# Fitting a nanobody to an HTH cro/C1-type domain

This site on an HTH cro/C1-type domain-containing protein poses a problem of mixed chemistry. Its helices present phenylalanine and leucine side chains alongside glutamates, with loops at the margins. Covering the hydrocarbon is generally favorable, but taking water from a carboxylate or a backbone amide is costly unless the binder supplies a polar partner.

The target sequence is: MEKLKNVHPGEILLEEFLRPMNISQNGLARAIGVSPRRINEIVLGKRAITADTALRLAKALGTSVQFWMGLQDEYDLREAQGIIASQLDSIQRLAA

The starting nanobody is: EVQLVESGGGVVQPGGSLRLSCAASGFTISSDLMYWYRQAAGIERELIASITLRGKARYVDSVKGRFTISRDNSENTMYLQMNSLRAEDTGLYYCASRSVMNSALSPSDFKYWGQGTLVTVSS

Here is the predicted structure of the unmutated complex.
């Protein structure tokens, strides 16, 4: 099955929120009380958006918390499927 | 109530074109990530195109260059222009949205789903 390229939620944060709103990564970090490194790593796709971060982003950016958590869950599932596909093929359904 | 309704499906010959619409009610799509999926018989739904709230479009390779996703926020509607249709494009086409403003109540991935529109590409 052909797949779309997997988009990290950090790309959505950068391209759809920070850039159009003219908000710097350092500015966001200050506004939500986290380190600039956390924001930078999320934007670069190196760090997951945790529930803690999702709550802070939702408050600051006027989104639902579920928006960020849903994007992160979808990203994680698609990444994991790509990594463990052959291992999944060897797992059998457990009997009731 | 949040609702997405697909339309524009039908029967078309190979090489033909169709334009699908996904009309939203109960919310505005201007702040949503929007998606098109298709489901061929006996196969799970596959994501084929997406468009961000700022209009960035992405496609699977099999439809790239033939399909164009777009949004018209003033009509609260997303579109899929499908050109150069092939037999393998036959299936049920669904739209979905992920809203930045509303809580997601979709079963598995916090998306709202339409009911689908059928596209048949036959000789």

All structures and outcomes here come from computation, not measurement. Residues are numbered sequentially along each chain, not by an antibody scheme. Every edit is to the binder, and each mutant is made from and compared with the baseline, the best design so far.

At the outset, the binder's framework lies against target Glu2 to Leu4, and CDR2 meets target Glu11 and Glu16. CDR3 runs across the target from Gly62 to Glu74, sharing target Phe67 with Leu33 of CDR1.

## Mutant 1

With Leu53Lys/Ser99Phe/Val100Thr/Met101Ser, predicted affinity falls sharply. No reliable complex emerges, so only the old contacts offer clues. Binder Val100 rests against target Thr63 and Phe67 while its backbone pairs with that of target Ser64. Threonine would put a hydroxyl into this largely nonpolar contact, though any of the four edits could be responsible.

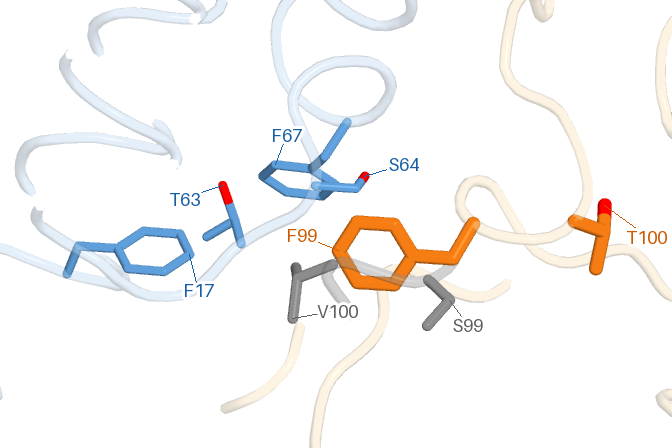
Val100Thr and Ser99Phe are overlaid on the baseline pose near target Phe17, Thr63, Ser64 and Phe67, with old side chains gray, new ones orange and target residues blue. Dashes in these pictures mark polar contacts in a single prediction; the description keeps to bonds found in a majority of the models.

## Mutant 2

Ser108Gly/Asp109Asn comes out ahead in the prediction and becomes the baseline. Neither CDR3 position holds a consistent contact with the target before or after, so the contacts do not explain the gain. Glycine may let the loop turn more easily, or losing a negative charge may help near an acidic surface.

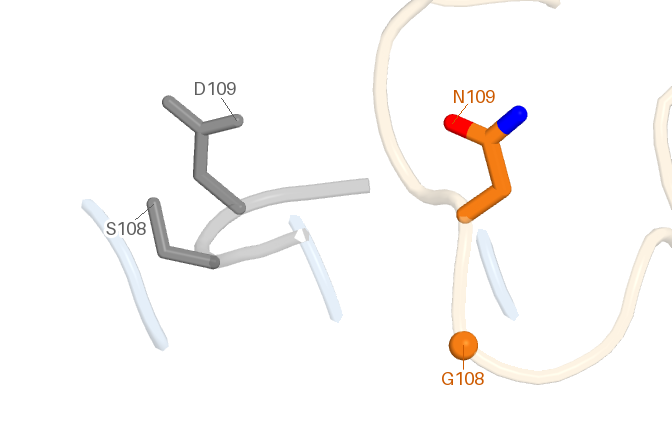
Ser108Gly and Asp109Asn appear with the old binder overlaid on the new pose and no target residue near enough to draw.

## Mutant 3

Arg98Tyr/Met101Tyr leaves predicted affinity about level and is not kept. Binder Tyr98 covers target Phe67, Gly70 and Leu71 as arginine does, but trades the salt bridge to target Glu74 for hydrogen bonds to the backbone of Gln66 and Phe67. Binder residue 101 stays marginal. Nearby packing is gained in some places and lost in others, consistent with an even exchange.

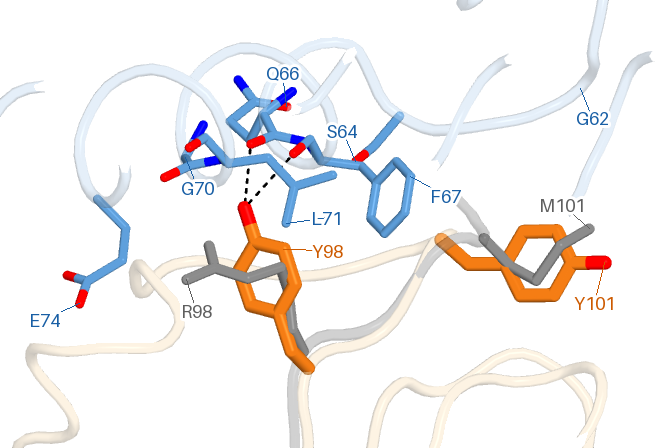
Arg98Tyr and Met101Tyr are shown with target Gly62, Ser64, Gln66, Phe67 and Glu74.

## Mutant 4

The edits Arg98Lys/Leu105Ile/Phe110Tyr make the modelled interface deteriorate. Binder Lys98 keeps the salt bridge to target Glu74 and the contact with Leu71, but leaves Phe67 and Gly70. Binder Tyr110 adds hydrogen bonds without rescuing the mutant, and residue 105 stays unengaged. Charge alone seems insufficient at position 98, where arginine's flat guanidinium may cover the helix better.

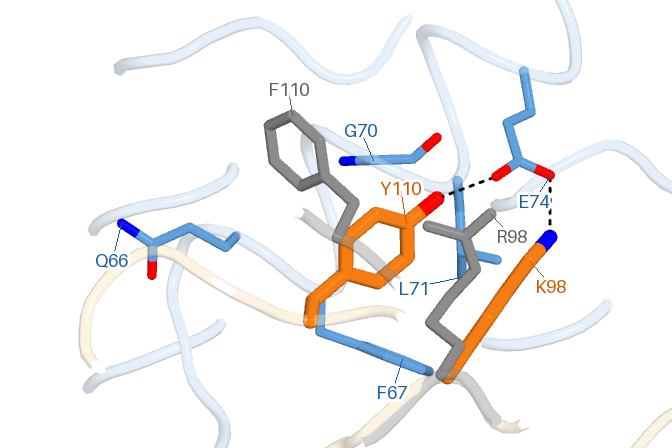
Phe110Tyr and Arg98Lys appear beside target Gln66, Phe67, Gly70, Leu71 and Glu74.

## Mutant 5

Leu53Tyr/Val100Gln is far inferior by the score and yields no trustworthy binding geometry. In the baseline, binder Val100 sits among target Phe17, Thr63 and Phe67, where a longer, polar glutamine would probably struggle to satisfy its amide. Tyrosine beside target Glu16 may also contribute.

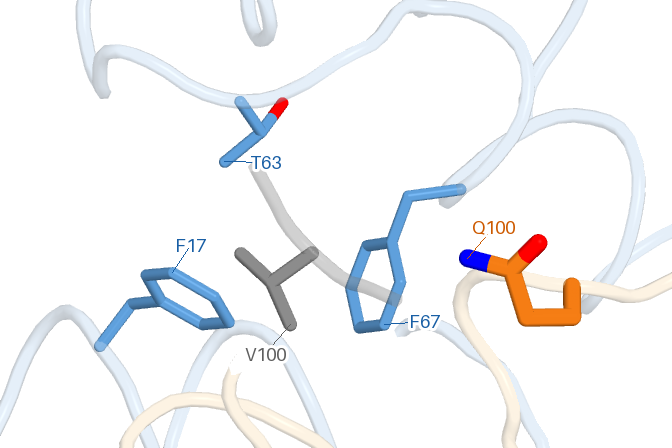
Val100Gln is overlaid on the baseline pose among target Phe17, Thr63 and Phe67.

## Mutant 6

With Leu53Met/Arg98Leu/Phe110Ser, predicted affinity decreases. Binder Met53 reaches beyond target Glu16 to Phe17 and Phe67. However, binder Leu98 cannot pair with target Glu74, and Ser110 gives up the ring's contacts with target Gln66 and Gly70. The CDR3 losses plausibly outweigh whatever methionine adds.

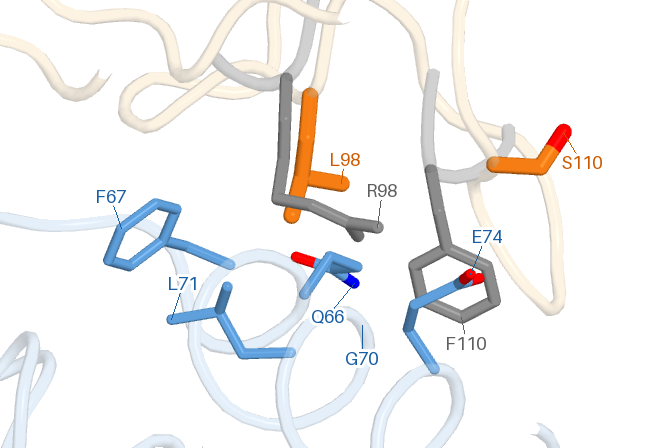
Arg98Leu and Phe110Ser are shown against target Gln66, Phe67, Gly70, Leu71 and Glu74.

## Mutant 7

Thr52Asn/Asn102Leu comes out far behind in the prediction, with the binder's placement uncertain. Binder Thr52 both touches and hydrogen-bonds to target Glu16, whereas binder Asn102 only grazes target Ser64. That makes position 52 the likelier cause: asparagine can donate a hydrogen bond too, but with different reach and geometry.

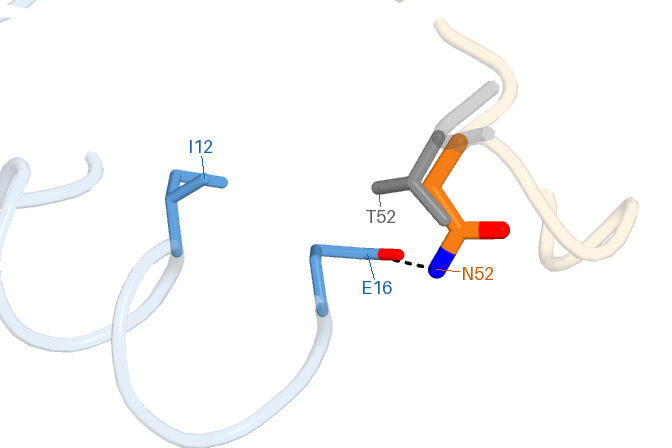
Thr52Asn is shown with target Ile12 and Glu16.

## Mutant 8

Under Leu33Arg/Leu105His, the modelled interface deteriorates severely, and no dependable arrangement remains. Binder Leu33 lies against target Phe67 and Leu71, while binder Leu105 has no regular partner. The simplest inference is that arginine forces a bulky, charged group onto a hydrophobic patch.

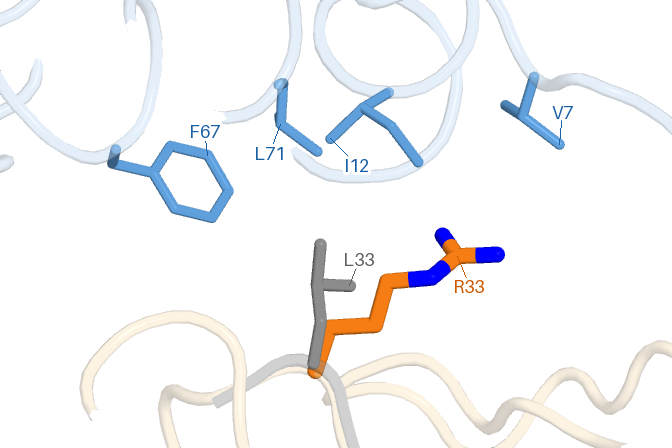
Leu33Arg is overlaid on the baseline pose near target Val7, Ile12, Phe67 and Leu71.

## Mutant 9

For Thr52His/Leu53Phe/Arg98Tyr, predicted affinity falls steeply, and the complex cannot be modelled with confidence. Binder Tyr98 is tolerated in mutant 3, which points toward CDR2. Adjacent rings there could crowd target Glu16 while removing its hydrogen bond to binder Thr52.

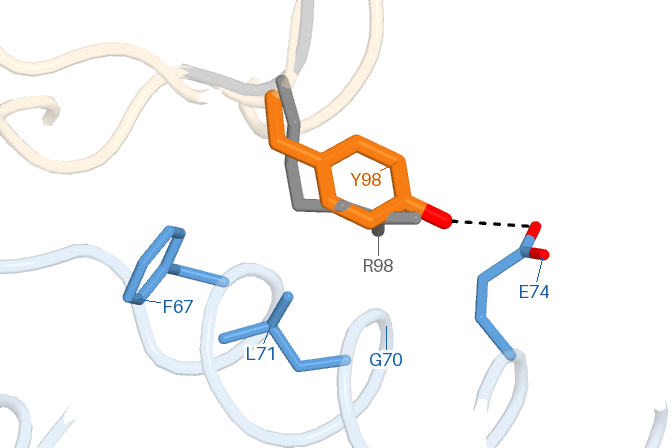
Arg98Tyr is shown beside target Phe67, Gly70, Leu71 and Glu74.

## Mutant 10

Arg98Leu/Ser99Asp/Leu105Tyr/Lys111Leu is greatly inferior by the score, without a credible docking. Binder Arg98 and Lys111 both form salt bridges with target Glu74 in the baseline. Removing them and adding an aspartate probably leaves CDR3 poorly matched to this acidic site, although no single edit is isolated.

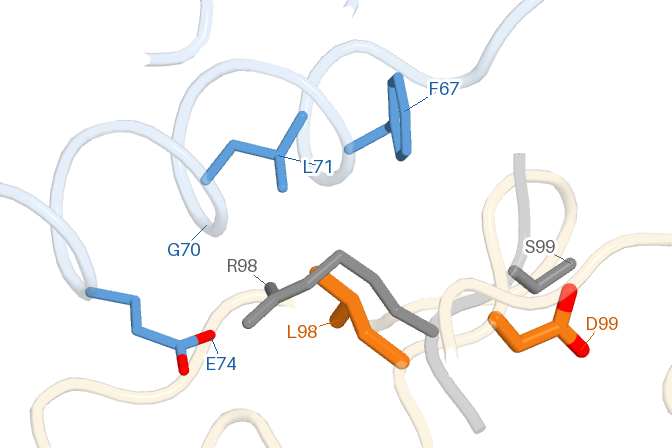
Arg98Leu and Ser99Asp appear with target Phe67, Gly70, Leu71 and Glu74.

## Mutant 11

With Leu53Met/Arg54Val/Val100Ile/Ser103Thr, predicted affinity rises, and all four edits enter the baseline. Binder Met53 gains contact with target Phe17 and hydrogen-bonds through its backbone to target Glu16. Binder Val54 loses some of arginine's contacts but keeps its own backbone bond to that glutamate.

In CDR3, Ile100 preserves the packing against target Thr63 and Phe67 and the backbone pairing with Ser64, though not the Phe17 contact. Binder Thr103 only brushes the surface. Methionine's flexible reach is an attractive explanation, but the gain belongs to the set.

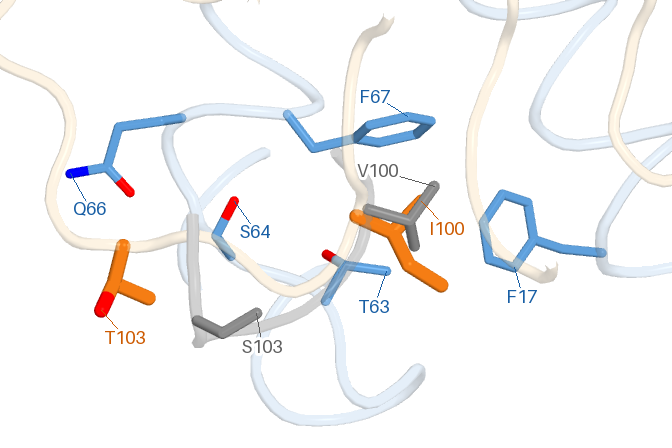
Val100Ile and Ser103Thr are shown with target Phe17, Thr63, Ser64, Gln66 and Phe67.

## Mutant 12

Arg98Gln/Phe110Ser comes out behind in the prediction. Binder Gln98 retains target Leu71 but loses both Phe67 and the Glu74 salt bridge. Binder Ser110 still touches target Gly70, as phenylalanine does, so the shorter, neutral side chain at 98 is the more evident liability.

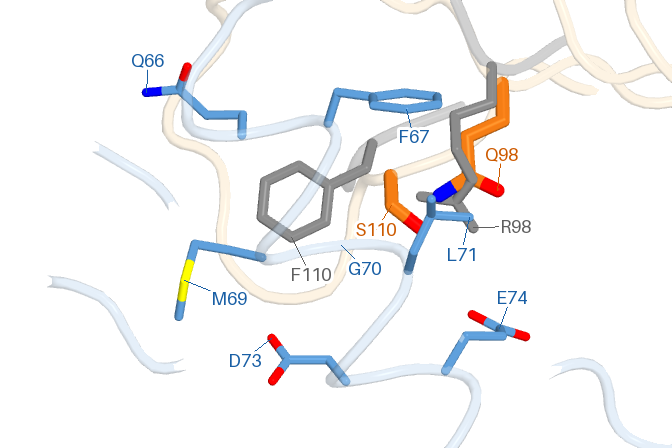
Arg98Gln and Phe110Ser appear beside target Gln66, Phe67, Gly70, Leu71 and Glu74.

## Mutant 13

With Leu33Glu/Val54Lys/Lys56Asp/Ile100Phe, predicted affinity decreases drastically, leaving no reliable structure to inspect. Binder Lys56 pairs with target Glu11 and Glu15 in the baseline, and aspartate should repel both. Binder Glu33 would also bring charge against target Phe67, while a ring at binder position 100 may overfill the space beside it.

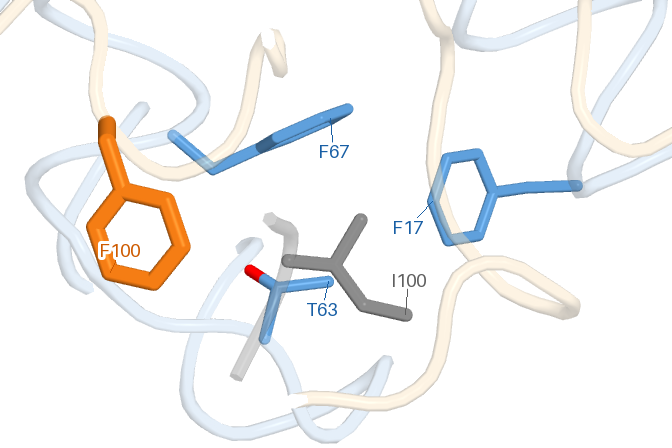
Ile100Phe is overlaid on the baseline pose among target Phe17, Thr63 and Phe67.

## Mutant 14

Leu33Trp/Lys56Asn lands far behind in the prediction, with no well-defined binding mode. Asparagine cannot replace lysine's salt bridges to target Glu11 and Glu15. Tryptophan, although hydrophobic, may be too large for leucine's place against target Phe67. The two effects cannot be separated here.

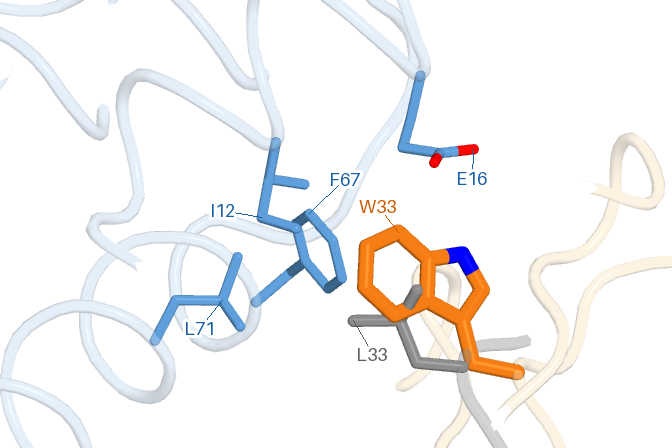
Leu33Trp is shown with target Ile12, Glu16, Phe67 and Leu71.

## Mutant 15

Thr28Ser/Met53Phe/Val54Ala/Met101Asn is inferior by the score. The CDR2 backbone bonds to target Glu16 survive, and binder Phe53 adds contact with target Phe67, but binder Ala54 no longer rests against the glutamate. Binder positions 28 and 101 contribute little direct contact either way. Lost cover over target Glu16, or a less adaptable side chain at binder position 53, could explain the decline.

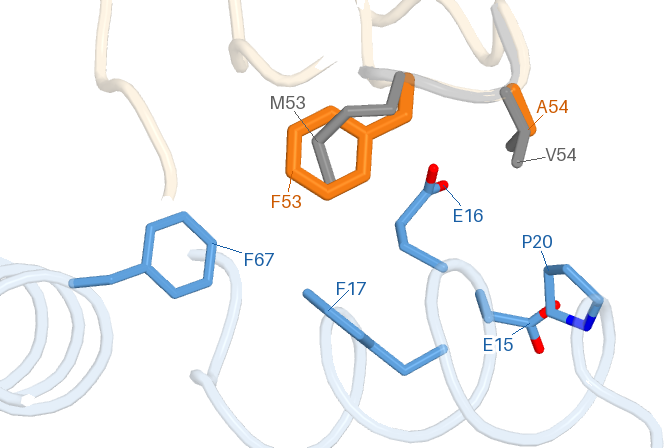
Met53Phe and Val54Ala appear with target Glu15, Glu16, Phe17, Pro20 and Phe67.

## Mutant 16

Arg98Tyr/Met101Tyr is tried again, and on this baseline predicted affinity increases, so the pair is kept. Binder Tyr98 maintains packing against target Phe67 and Leu71, exchanging the Glu74 salt bridge for hydrogen bonds to the target backbone at Gln66 and Phe67. Binder Tyr101 remains peripheral, and binder Leu33 loses its contact with target Phe67.

Much the same exchange is neutral in mutant 3. The edits from mutant 11 apparently change its value, though the contacts do not show how.

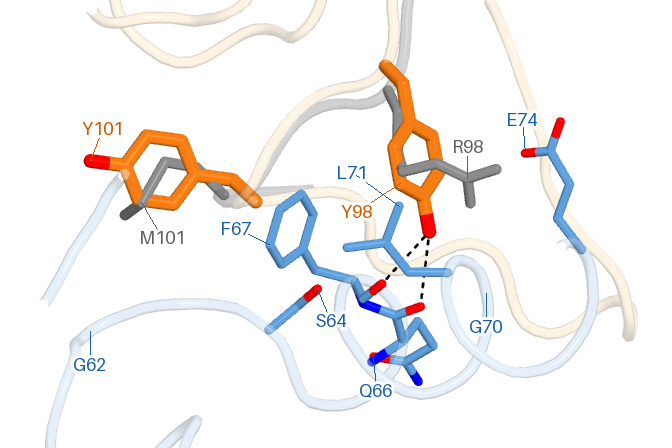
Arg98Tyr and Met101Tyr are shown with target Gly62, Ser64, Gln66, Phe67, Leu71 and Glu74.

## Mutant 17

With Asp32Ser/Leu105Tyr/Ser106Thr, the modelled interface improves, and this mutant becomes the baseline. Binder Thr106 and its neighbor Pro107 now settle against target Gly70, whose lack of a side chain allows close approach to the helix. Binder Ser32 and Tyr105 make no persistent contact. The new packing may help, as may removing a negative charge from the binder.

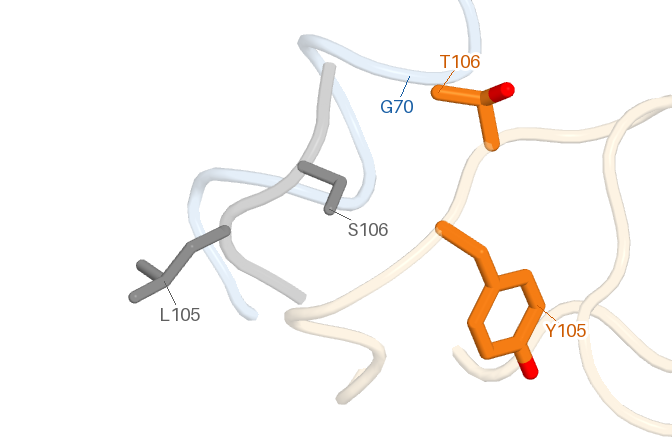
Leu105Tyr and Ser106Thr appear near target Gly70, with the old binder overlaid on the new pose.

## Mutant 18

For Ser50Lys/Tyr59Glu/Ile100Leu/Tyr101Glu, predicted affinity falls a long way, and no convincing complex forms. Three charges arrive at binder positions that only skim the target. Leucine also moves the branch point of binder residue 100, possibly disturbing its fit against target Thr63 and Phe67 and its backbone bonds to Ser64. The old contacts cannot decide among these causes.

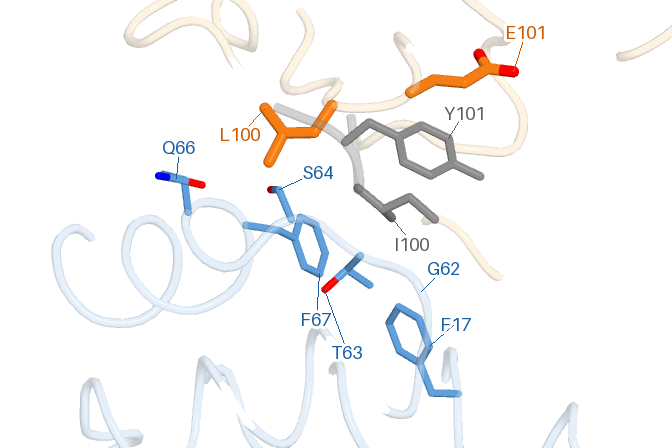
Ile100Leu and Tyr101Glu are overlaid on the baseline pose near target Phe17, Gly62, Thr63, Ser64 and Phe67.

## Mutant 19

Lys56Arg/Tyr98Phe comes out behind in the prediction. Binder Phe98 still covers target Phe67 and Leu71 but has no hydroxyl to bond to the helix backbone. Binder Arg56 keeps the salt bridge to target Glu11 while merely touching Glu15. New contacts from binder Tyr105 to target Gln66 and Asp73 do not compensate, and either polar loss could matter.

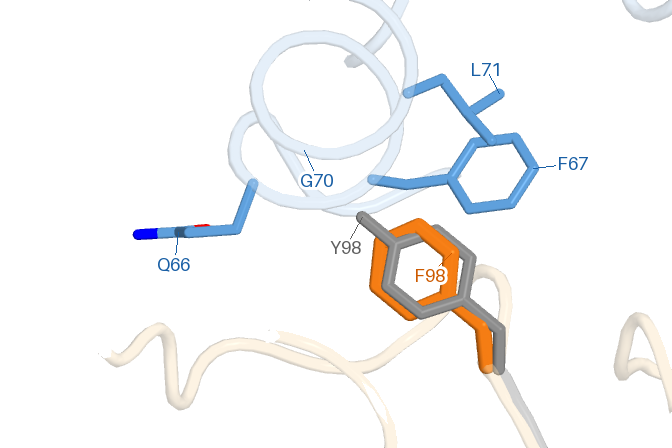
Tyr98Phe is shown against target Gln66, Phe67, Gly70 and Leu71.

## The resulting design

The best design is mutant 17, which accumulates the edits of mutants 2, 11, 16 and 17. Its predicted affinity is far above that of the starting nanobody, and its interface is modelled with confidence.

Its sequence is: EVQLVESGGGVVQPGGSLRLSCAASGFTISSSLMYWYRQAAGIERELIASITMVGKARYVDSVKGRFTISRDNSENTMYLQMNSLRAEDTGLYYCASYSIYNTAYTPGNFKYWGQGTLVTVSS

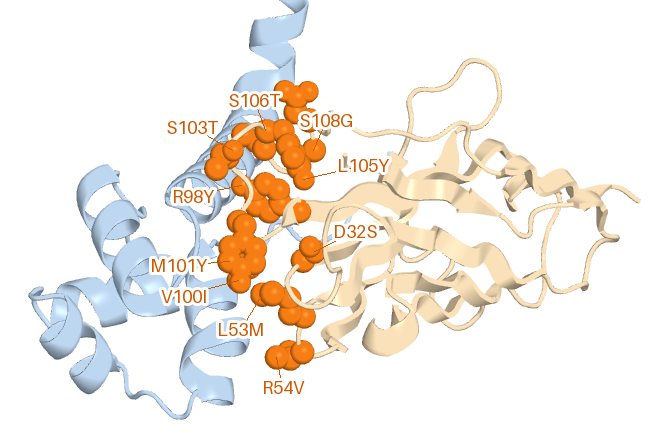
The whole final complex shows the target in pale blue and the binder in pale orange, with side chains that differ from the start as orange spheres.

## What this target wants from a binder

At the acidic patch, the predictions favor well-placed hydrogen-bond donors and positive charges. Binder Thr52 and the backbone of residues 53 and 54 hold target Glu16, with Met53 and Val54 providing nonpolar cover. Binder Lys56 pairs with target Glu11 and Glu15, and binder Arg58 also pairs with Glu11. Framework Leu47, Val60 and Ser62 engage the target's N-terminal segment, though no edit tests them.

At the hydrophobic patch, they favor a nonpolar, beta-branched residue at binder position 100, valine or isoleucine, with its backbone paired to target Ser64. Binder position 98 seems to need both a flat packing surface and a polar anchor, which tyrosine and arginine supply in different ways. Binder Thr106 and Pro107 extend the cover over target Gly70.

The predictions disfavor mutants that replace binder Thr52 or Lys56, put charge or great bulk at position 33, place polar or differently shaped residues at 100, or add acidic side chains near the interface. Each of these warnings rests on combined edits. Context matters too: edits away from the contact surface can raise predicted affinity, and a pair that is neutral on one baseline can help on another.